Client: The target is a peptidase S24/S26A/S26B/S26C domain-containing protein from Bacteroidaceae: MKTNLLAFKVTGDSMDDGTRSSFEPGDKLIVQPFSIGDFRNSIGNDLNSFWVIEMKKGVLVRQIVEYANDTIKCHPLNSSEQYTDTFIEIENIVKMYRVMQLQRKPIRYGE

The starting antibody Fv, numbered sequentially along VH and along VL, is: VH: QITLKESGPTLVKPTQTLTLTCTFSGFSLSSDDYGASWIRQPPGKALEWLASILGNNIKAYNPSLKSRLTVTKDTSKNQVVLTMTNMDPVDTATYYCARADDSGFGYWGQGTLVTVSS VL: DIQMTQSPSSLSTSVGDRVTITCRASQDISNNVAWYQQKPGKAPKLLIYDASKLQSGVASRFSGSGSGTDFTFTISSLQPEDVATYFCQQNKDYTDTFGQGTKLEIK

Backbone model:
């Protein structure tokens, strides 16, 4: 079987908490796609993991911190007021991608 | 607290290019959660979606108008810009910007009437 | 391309009456329908999303139902301030389509 890992470029700041372990705009995430069925079967044992969540109107990057009643609680690492924890019903999700690796360019002086 | 405001010309001649700017307040376009959409309404007629630019920079266009439309975002100015080429009198309408939420359009600008006339 | 066919095009009824407006999608859109109220000279106002969920701050006399291709918007007891044009919208994917609108008047 061929590997299903994909690359996702971070464009927003919802997962940027100012630390190097968070996700900054311009970062590359290596992600593994999950079917909705596989996601339902696994997420209860994988809480606090990081996901790229494809919705009908866009793509979110979140930490999934709770799962109950076919609903996930999604946590943005950025603590600014425009970002709050949200609940998403799994039926409204198009595709899930588990974040496996963060890749970031080295800091360059003078730029 | 979240507001949107459309700006641009109110009178355009046929064949000219229309450029409209939507300025957000109370919400940062650097967010990857939400974006902006442009919707128009000819006087007395139905709403027509034109284009969207989403928080992750995905762009979508009304298929019947796609060749005439360009949408861009400037996060440093908190603005979204719509460009529509080859304007015609049938394009006379009120042009709205709205925040593109997954649930729908919960926040709208007041709209700007654009008249296309010789 | 997903078409939304809204009916009726206009409706005149009395205060206190139950009002029903329907939309039919040209293909299965699950629950991906929103309903808007628009008063003359104003931007549309979102009332219902995901076919049946009431937007915050919207009166409880407004409701929605349906799934798949057939959707219904209801005002349980018409009030004078409900005179407006109502639109359905599909939002299943990155594109959007509005119904033609229903003009609601009070006799």
């Amino acid at each position: 079987m061929k590997t299903n890992l994909l690359a996702f470029k971070v464009t927003g700041d919802s997962m940027d908490d100012g630390t190097r372990s968070s996700f900054e705009p311009g970062d590359k995430l290596i992600v593994q796609p999950f079917s909705i069925g596989d996601f339902r079967n696994s997420i209860g044992n994988d809480l606090n993991s990081f996901w790229v969540i494809e919705m009908k109107k866009g793509v979110l990057v979140r930490q999934i911190v709770e799962y109950a009643n076919d609903t996930i609680k999604c946590h943005p690492l950025n603590s600014s007021e425009q970002y709050t924890d949200t609940f998403i019903e799994i039926e409204n999700i198009v595709k899930m991608y588990r974040v496996m690796q963060l890749q970031r360019k080295p800091i360059r002086y003078g730029e | 607290q979240i507001t949107l405001k459309e700006s641009g010309p109110t009178l355009v001649k046929p064949t000219q290019t229309l450029t409209l700017t939507c300025t957000f307040s109370g919400f940062s376009l650097s967010s990857d959660d939400y974006g902006a959409s442009w919707i128009r309404q000819p006087p007395g007629k139905a709403l027509e979606w034109l284009a969207s630019i989403l928080g992750n920079n995905i762009k979508a266009y009304n298929p019947s108008l796609k060749s005439r439309l360009t949408v861009t975002k400037d996060t440093s100015k908190n603005q979204v810009v719509l460009t529509m080429t080859n304007m015609d009198p049938v394009d006379t309408a009120t042009y709205y910007c709205a925040r593109a939420d997954d649930s729908g359009f919960g926040y709208w600008g007041q709209g700007t009437l654009v008249t296309v006339s010789s | 391309d997903i078409q939304m066919t809204q009916s009726p095009s206009s409706l005149s009824t009395s205060v206190g009456d139950r009002v029903t407006i329907t939309c039919r999608a040209s293909q299965d859109i699950s629950n991906n329908v929103a309903w808007y109220q628009q008063k003359p000279g104003k931007a549309p106002k979102l009332l219902i999303y995901d076919a049946s969920k009431l937007q915050s701050g919207v009166a409880s006399r407004f409701s929605g139902s349906g799934s798949g291709t057939d959707f219904t918007f209801t005002i349980s007891s018409l009030q004078p301030e409900d005179v407006a044009t109502y639109f359905c919208q599909q939002n299943k994917d990155y594109t959007d389509t509005f119904g033609q609108g229903t003009k609601l008047e009070i006799k």

Consultant: All structures here are modelled, so every effect on binding is a prediction, not a measurement.

Client: The first design combines VH S30->K and VH D102->K. The serine hydrogen-bonds to target D13, while the aspartate rests against target M55 and K56 and hydrogen-bonds to the backbone of K56 and K57. Is it better, worse or a tie?

Consultant: Worse, by prediction, so the starting Fv remains the template, the best design so far. Neither lysine can be placed reliably. Added positive charge near two target lysines may be unfavorable, but the replacements cannot be judged separately.

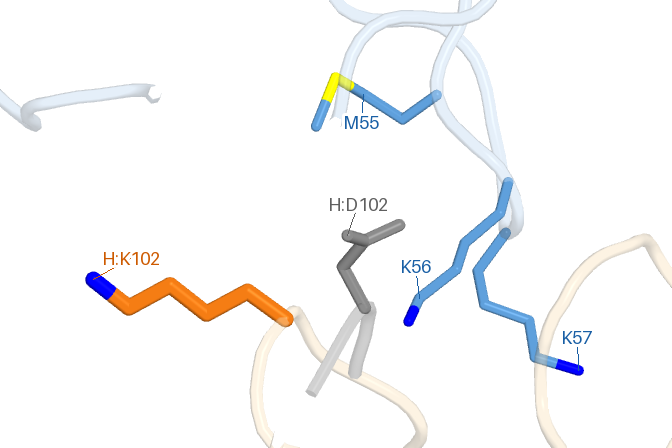
VH D102->K laid onto the template's pose, with the old side chain gray, the new one orange, and target M55, K56 and K57 blue. Here and below, any dashes link polar atoms that lie close in one sampled model; the text goes by what most predictions agree on, which may be fewer bonds.

Client: What's the likely effect of VH D102->I alone, replacing that same backbone-binding aspartate?

Consultant: A predicted loss in binding. The new contacts are uncertain, but an isoleucine side chain cannot accept hydrogen bonds and may offer too little in exchange.

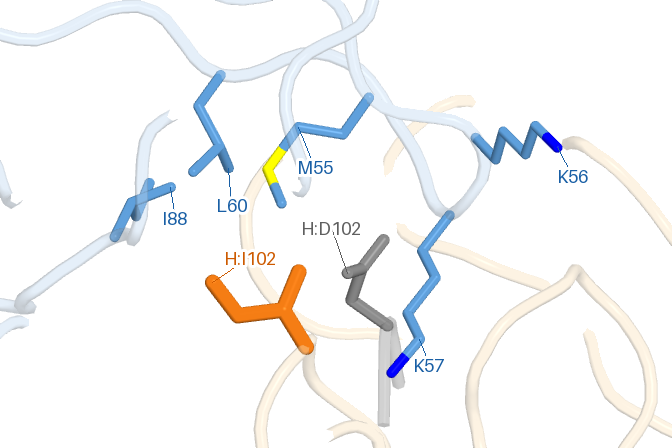
VH D102->I with target M55, K56, K57, L60 and I88.

Client: VL K92 only grazes target K56. Is VL K92->D predicted to improve on the template?

Consultant: No, it is a predicted step backward. An acid near a target lysine sounds attractive, but there is no dependable pose to explain why it fares worse.

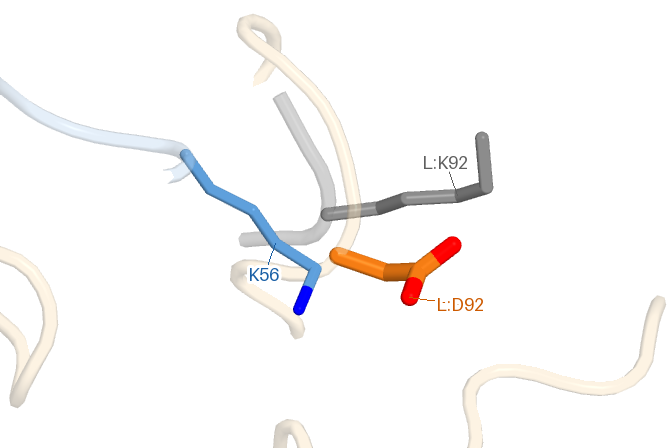
VL K92->D with target K56.

Client: VH N56 lies against target V59. Hypothetically, would VH N56->V make predicted binding worse or better?

Consultant: Worse, in the model, with the pose unresolved. Although valine would give target V59 a nonpolar neighbor, the small polar amide may suit this CDR-H2 position better.

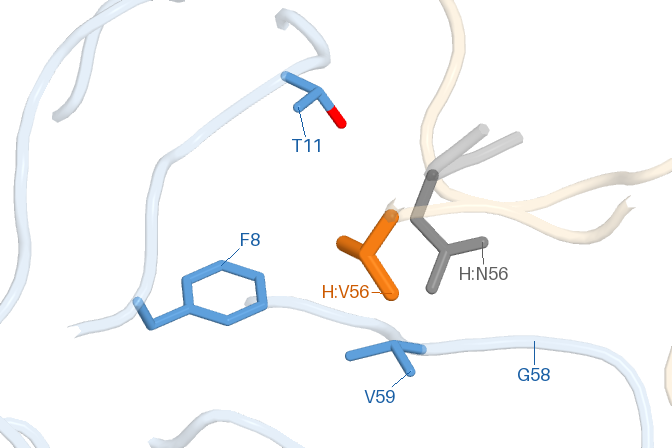
VH N56->V with target F8, T11, G58 and V59.

Client: How would you tag VH N56->E, at the same spot beside target V59: better, worse or tie?

Consultant: Predicted worse, and the glutamate has no clear placement. With both a nonpolar and an acidic side chain losing, asparagine's size or backbone preferences may matter.

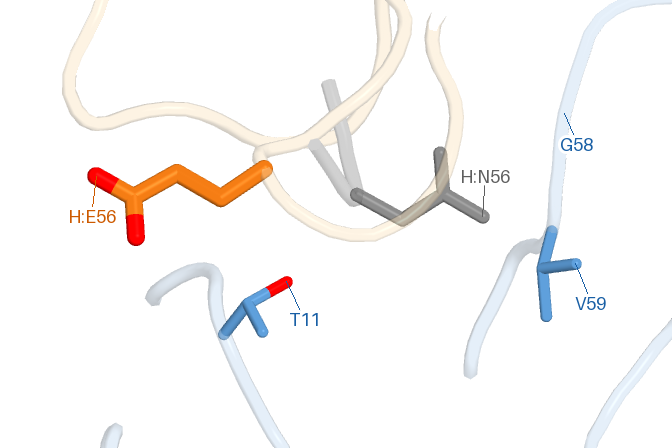
VH N56->E laid onto the template's pose, with target T11, G58 and V59.

Client: Back at VL K92 and its faint contact with target K56, what's the likely effect of VL K92->E?

Consultant: Binding is predicted to weaken, again without reliable contacts. Both acids lose here, perhaps because CDR-L3 already carries negative charge at VL D93 and D96.

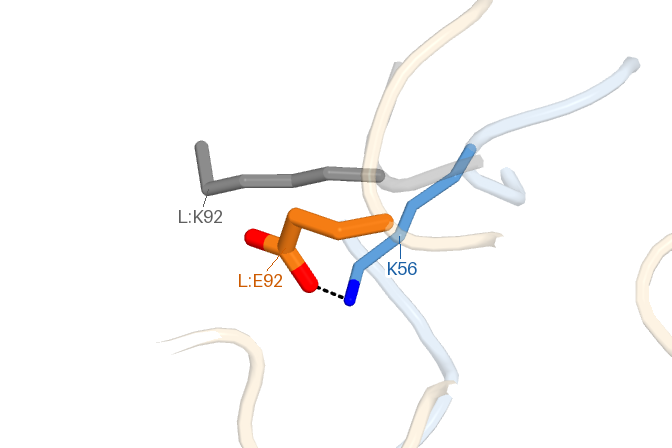
VL K92->E with target K56.

Client: VH L54 leans on target K57. Is VH L54->Q expected to be an improvement?

Consultant: No, it is expected to be a setback. The geometry is unsettled, but lysine has a long hydrocarbon stem, which leucine may cover better than polar glutamine.

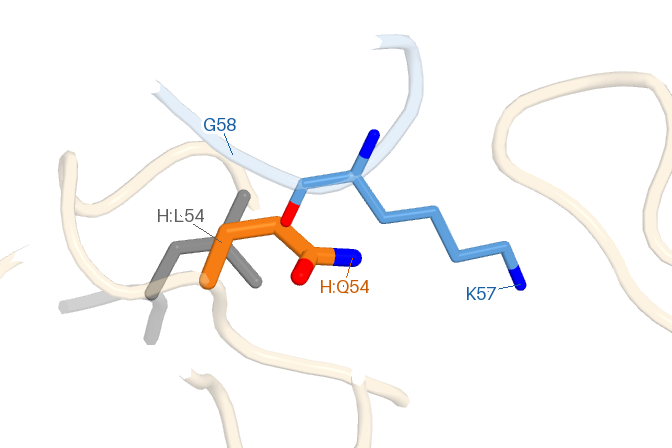
VH L54->Q with target K57 and G58.

Client: VH F27 just brushes target Q82. Would VH F27->E make the binder worse or better?

Consultant: Worse, as computed, and no trustworthy pose emerges. So light a contact explains little; the ring may instead help support CDR-H1.

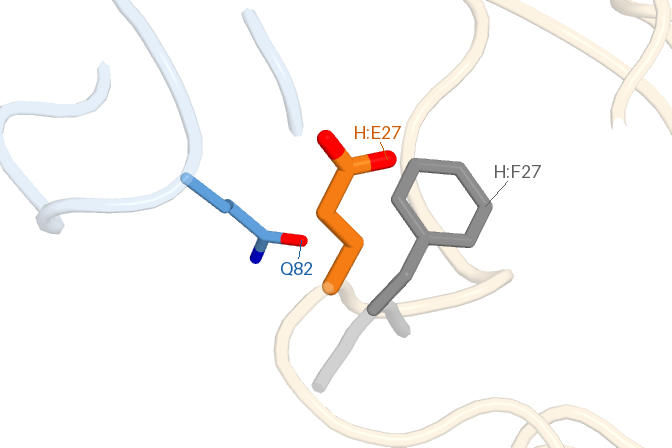
VH F27->E with target Q82.

Client: Take VH D102->W with VL N91->D. The old aspartate contacts target M55, K56 and K57, and the asparagine hydrogen-bonds to target K56. Better, worse or tie?

Consultant: Better, by prediction, and both replacements enter the template. VH W102 settles against target M55 and L60, and VL D91 forms a salt bridge with target K56. VH F105 gains contact with target K57, while VL D93 loses its backbone hydrogen bond there. A broad ring on nonpolar residues and an acid beside lysine both plausibly help, though this design cannot divide the credit.

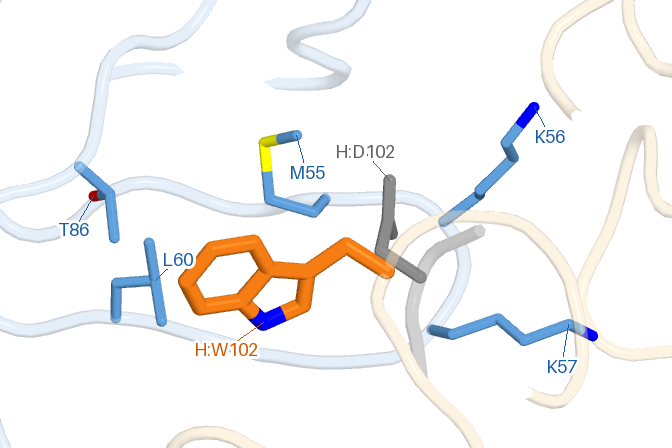
VH D102->W with target M55, K56, K57, L60 and T86.

Client: VL D91 now pairs with target K56. What's the likely effect of VL D91->Y?

Consultant: An expected loss against the new template. Tyrosine's position is uncertain, but it removes the charge and may crowd a site that accommodates the smaller aspartate and asparagine.

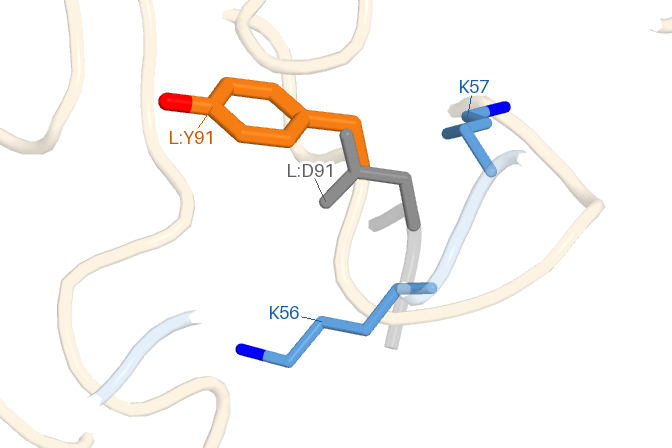
VL D91->Y with target K56 and K57.

Client: VH S31 touches target Y83, and VH W102 covers target M55 and L60. Do VH S31->L and VH W102->I together improve on the template?

Consultant: No, the prediction is a large step backward, with no reliable arrangement to inspect. Isoleucine may be a poor substitute for the broad ring, but the leucine could also contribute.

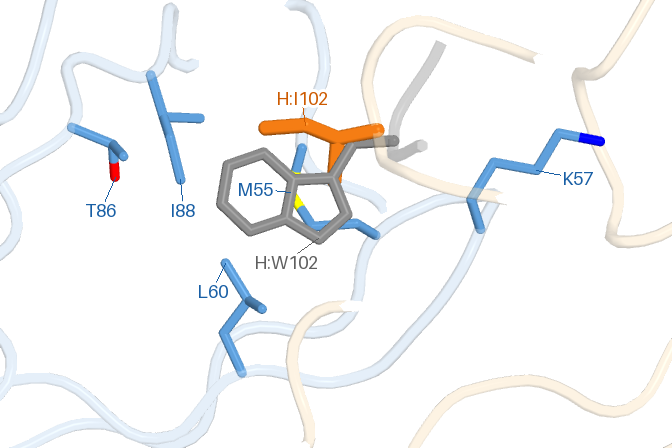
VH W102->I with target M55, K57, L60, T86 and I88.

Client: VL D93 now hardly reaches target K56 and K57. Would the VL D93->V design be expected to bind worse or better?

Consultant: Far worse, in the model. The pose is unclear, and the old contacts do not explain so large a drop. The aspartate might maintain the loop's shape or attract the lysines from a distance.

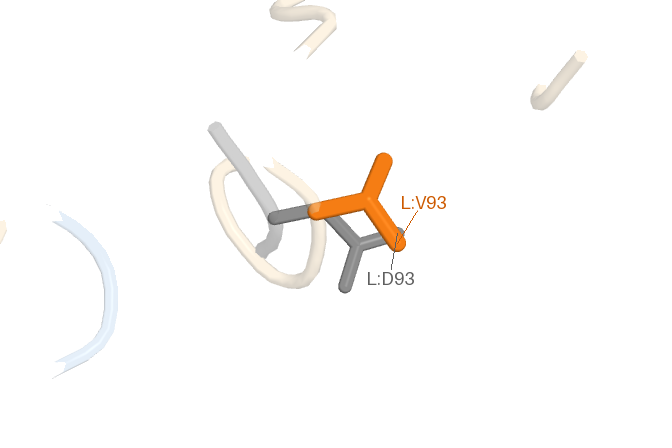
VL D93->V, with no target residue close enough to be drawn.

Client: In the template, VL Y94 hydrogen-bonds to target E54 and rests on target K56. Tag VL Y94->R as better, worse or tie.

Consultant: Predicted better, so it joins the template. The arginine forms a salt bridge with target E54 and hydrogen-bonds to the backbone of M55 and K56. Its long reach and multiple hydrogen-bond donors seem to outweigh the packing lost between VH W102 and target M55, VH F105 and target K57, and VL N32 and target K56.

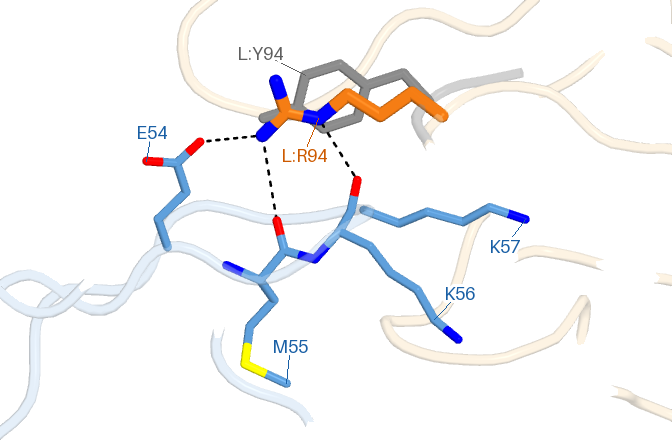
VL Y94->R with target E54, M55, K56 and K57.

Client: VH W102 now sits against target L60 and T86. What's the likely effect of VH W102->Q?

Consultant: A loss in binding is predicted. Glutamine instead touches target M55 and K57 and hydrogen-bonds to the K57 backbone. VH D32 and N56 gain hydrogen bonds to target G12 and T11, respectively, but these apparently cannot make up for the ring's coverage of target L60.

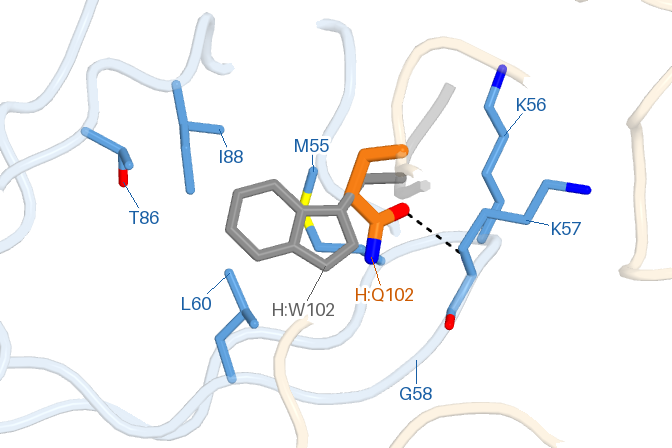
VH W102->Q with nearby target residues, including M55, K57, L60 and T86.

Client: VL D96 makes a salt bridge with target K57. Is VL D96->K predicted to be an improvement?

Consultant: No, it is predicted to fall behind. The new lysine scarcely meets target K57, and the pose shifts. VH L54 loses target K57, while VH F27 gains packing with target Q82 and VH S31 a hydrogen bond to target Y83. Losing the charge pair is the probable cost.

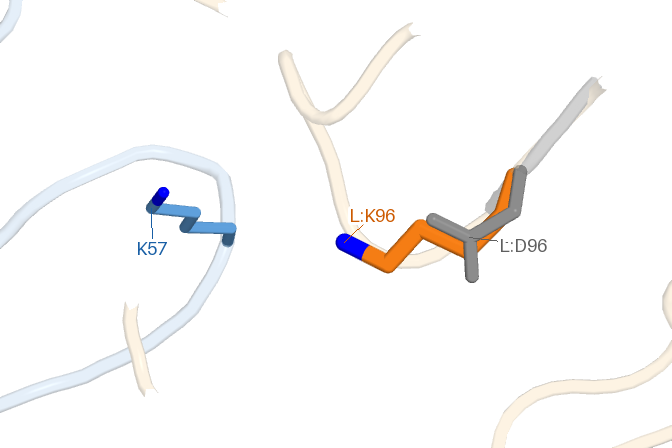
VL D96->K with target K57, the old binder laid onto the new pose.

Client: Would VL D96->T, replacing that same partner of target K57, make modelled binding worse or better?

Consultant: Far worse, as computed. Threonine keeps no consistent target contact, and VL D50 and D91 both lose their salt bridges to target K56, although VH W102 regains target M55. The aspartate may steady a wider charge network. Charge alone does not explain why threonine fares worse than lysine.

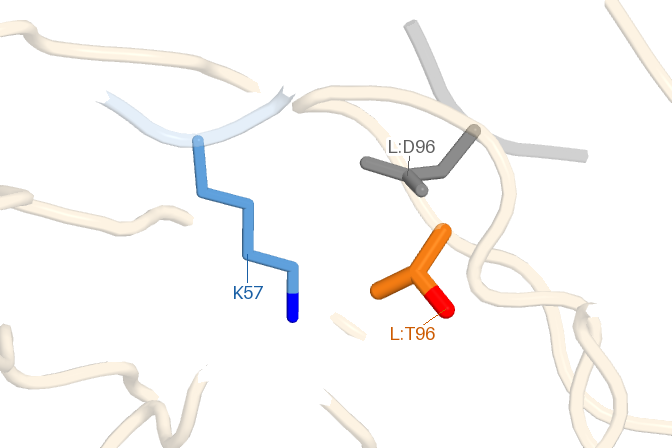
VL D96->T with target K57.

Client: VH D33 touches target L60 and forms a salt bridge with target R62. Is VH D33->E better, worse or a tie?

Consultant: Better, in the model, and it is carried forward. Glutamate keeps both contacts, adds a hydrogen bond to target S14 and lies against target V59. The pose shifts: VH I2 and G26 engage target Q82, and the VH D32 backbone bonds to target T11. Meanwhile, VH S30 loses a hydrogen bond to target D13, VL N32 loses one to target K56, and VH S31 leaves target Y83. The extra methylene probably lets the acid reach more partners while holding its salt bridge.

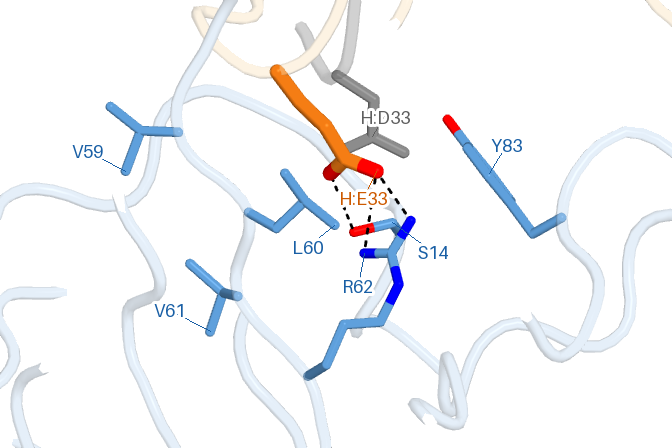
VH D33->E with target S14, V59, L60, V61, R62 and Y83.

Client: In this template, VH W102 rests on target L60 and I88. What's the likely effect of VH W102->D?

Consultant: A large loss in predicted binding. Aspartate recovers its starting contacts with target M55, K56 and K57, including the backbone hydrogen bonds, and the Fv sits differently. This lone replacement shows that tryptophan matters in this template, probably by covering nonpolar surface that a small acid cannot.

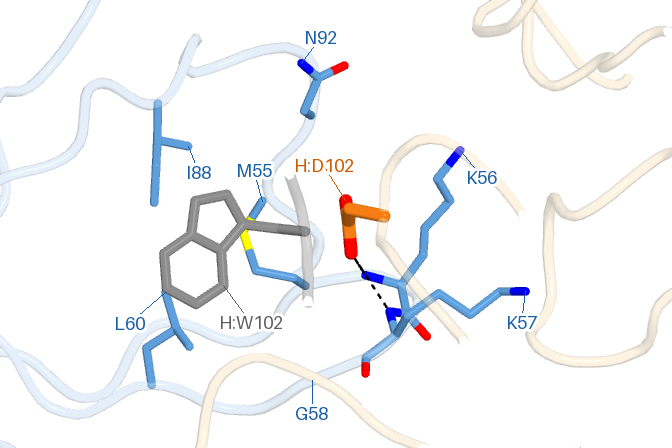
VH W102->D with nearby target residues, including M55, K56, K57, L60 and I88.

Client: Which design is best overall?

Consultant: The one carrying VH D33->E, VH D102->W, VL N91->D and VL Y94->R. It is predicted to bind far better than the start, with moderate confidence in the modelled interface. Its sequence is: VH: QITLKESGPTLVKPTQTLTLTCTFSGFSLSSDEYGASWIRQPPGKALEWLASILGNNIKAYNPSLKSRLTVTKDTSKNQVVLTMTNMDPVDTATYYCARADWSGFGYWGQGTLVTVSS VL: DIQMTQSPSSLSTSVGDRVTITCRASQDISNNVAWYQQKPGKAPKLLIYDASKLQSGVASRFSGSGSGTDFTFTISSLQPEDVATYFCQQDKDRTDTFGQGTKLEIK

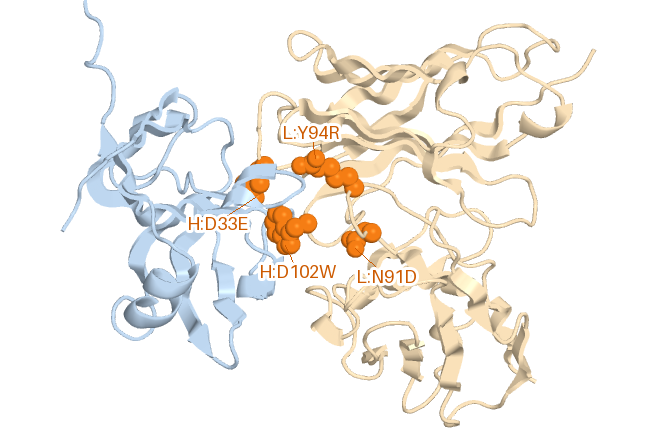
The whole final complex, with the target pale blue, the binder pale orange, and side chains that differ from the start as orange spheres.

Client: What does this target want from a binder?

Consultant: The predictions favor a large aromatic side chain at VH 102, over target L60 and I88, and glutamate at VH 33, reaching target R62 and S14. Around the target's adjacent lysines, they favor aspartates at VL 91 and 96, both paired with K57 in the final model, though the gain from VL N91->D is never isolated. They also favor arginine at VL 94, which keeps its bond to the target K56 backbone but not its bridge to E54. VH L54 supplies nonpolar packing against target K57, and VH N56 a hydrogen bond to the K56 backbone.

They disfavor aspartate, glutamine or isoleucine in place of that tryptophan, removing the acids of CDR-L3, and adding another at VL 92. Light contact is no sign that a position is free to change: VH F27, VL K92 and VL D93 scarcely meet the target, yet each replacement tried there lowers predicted binding.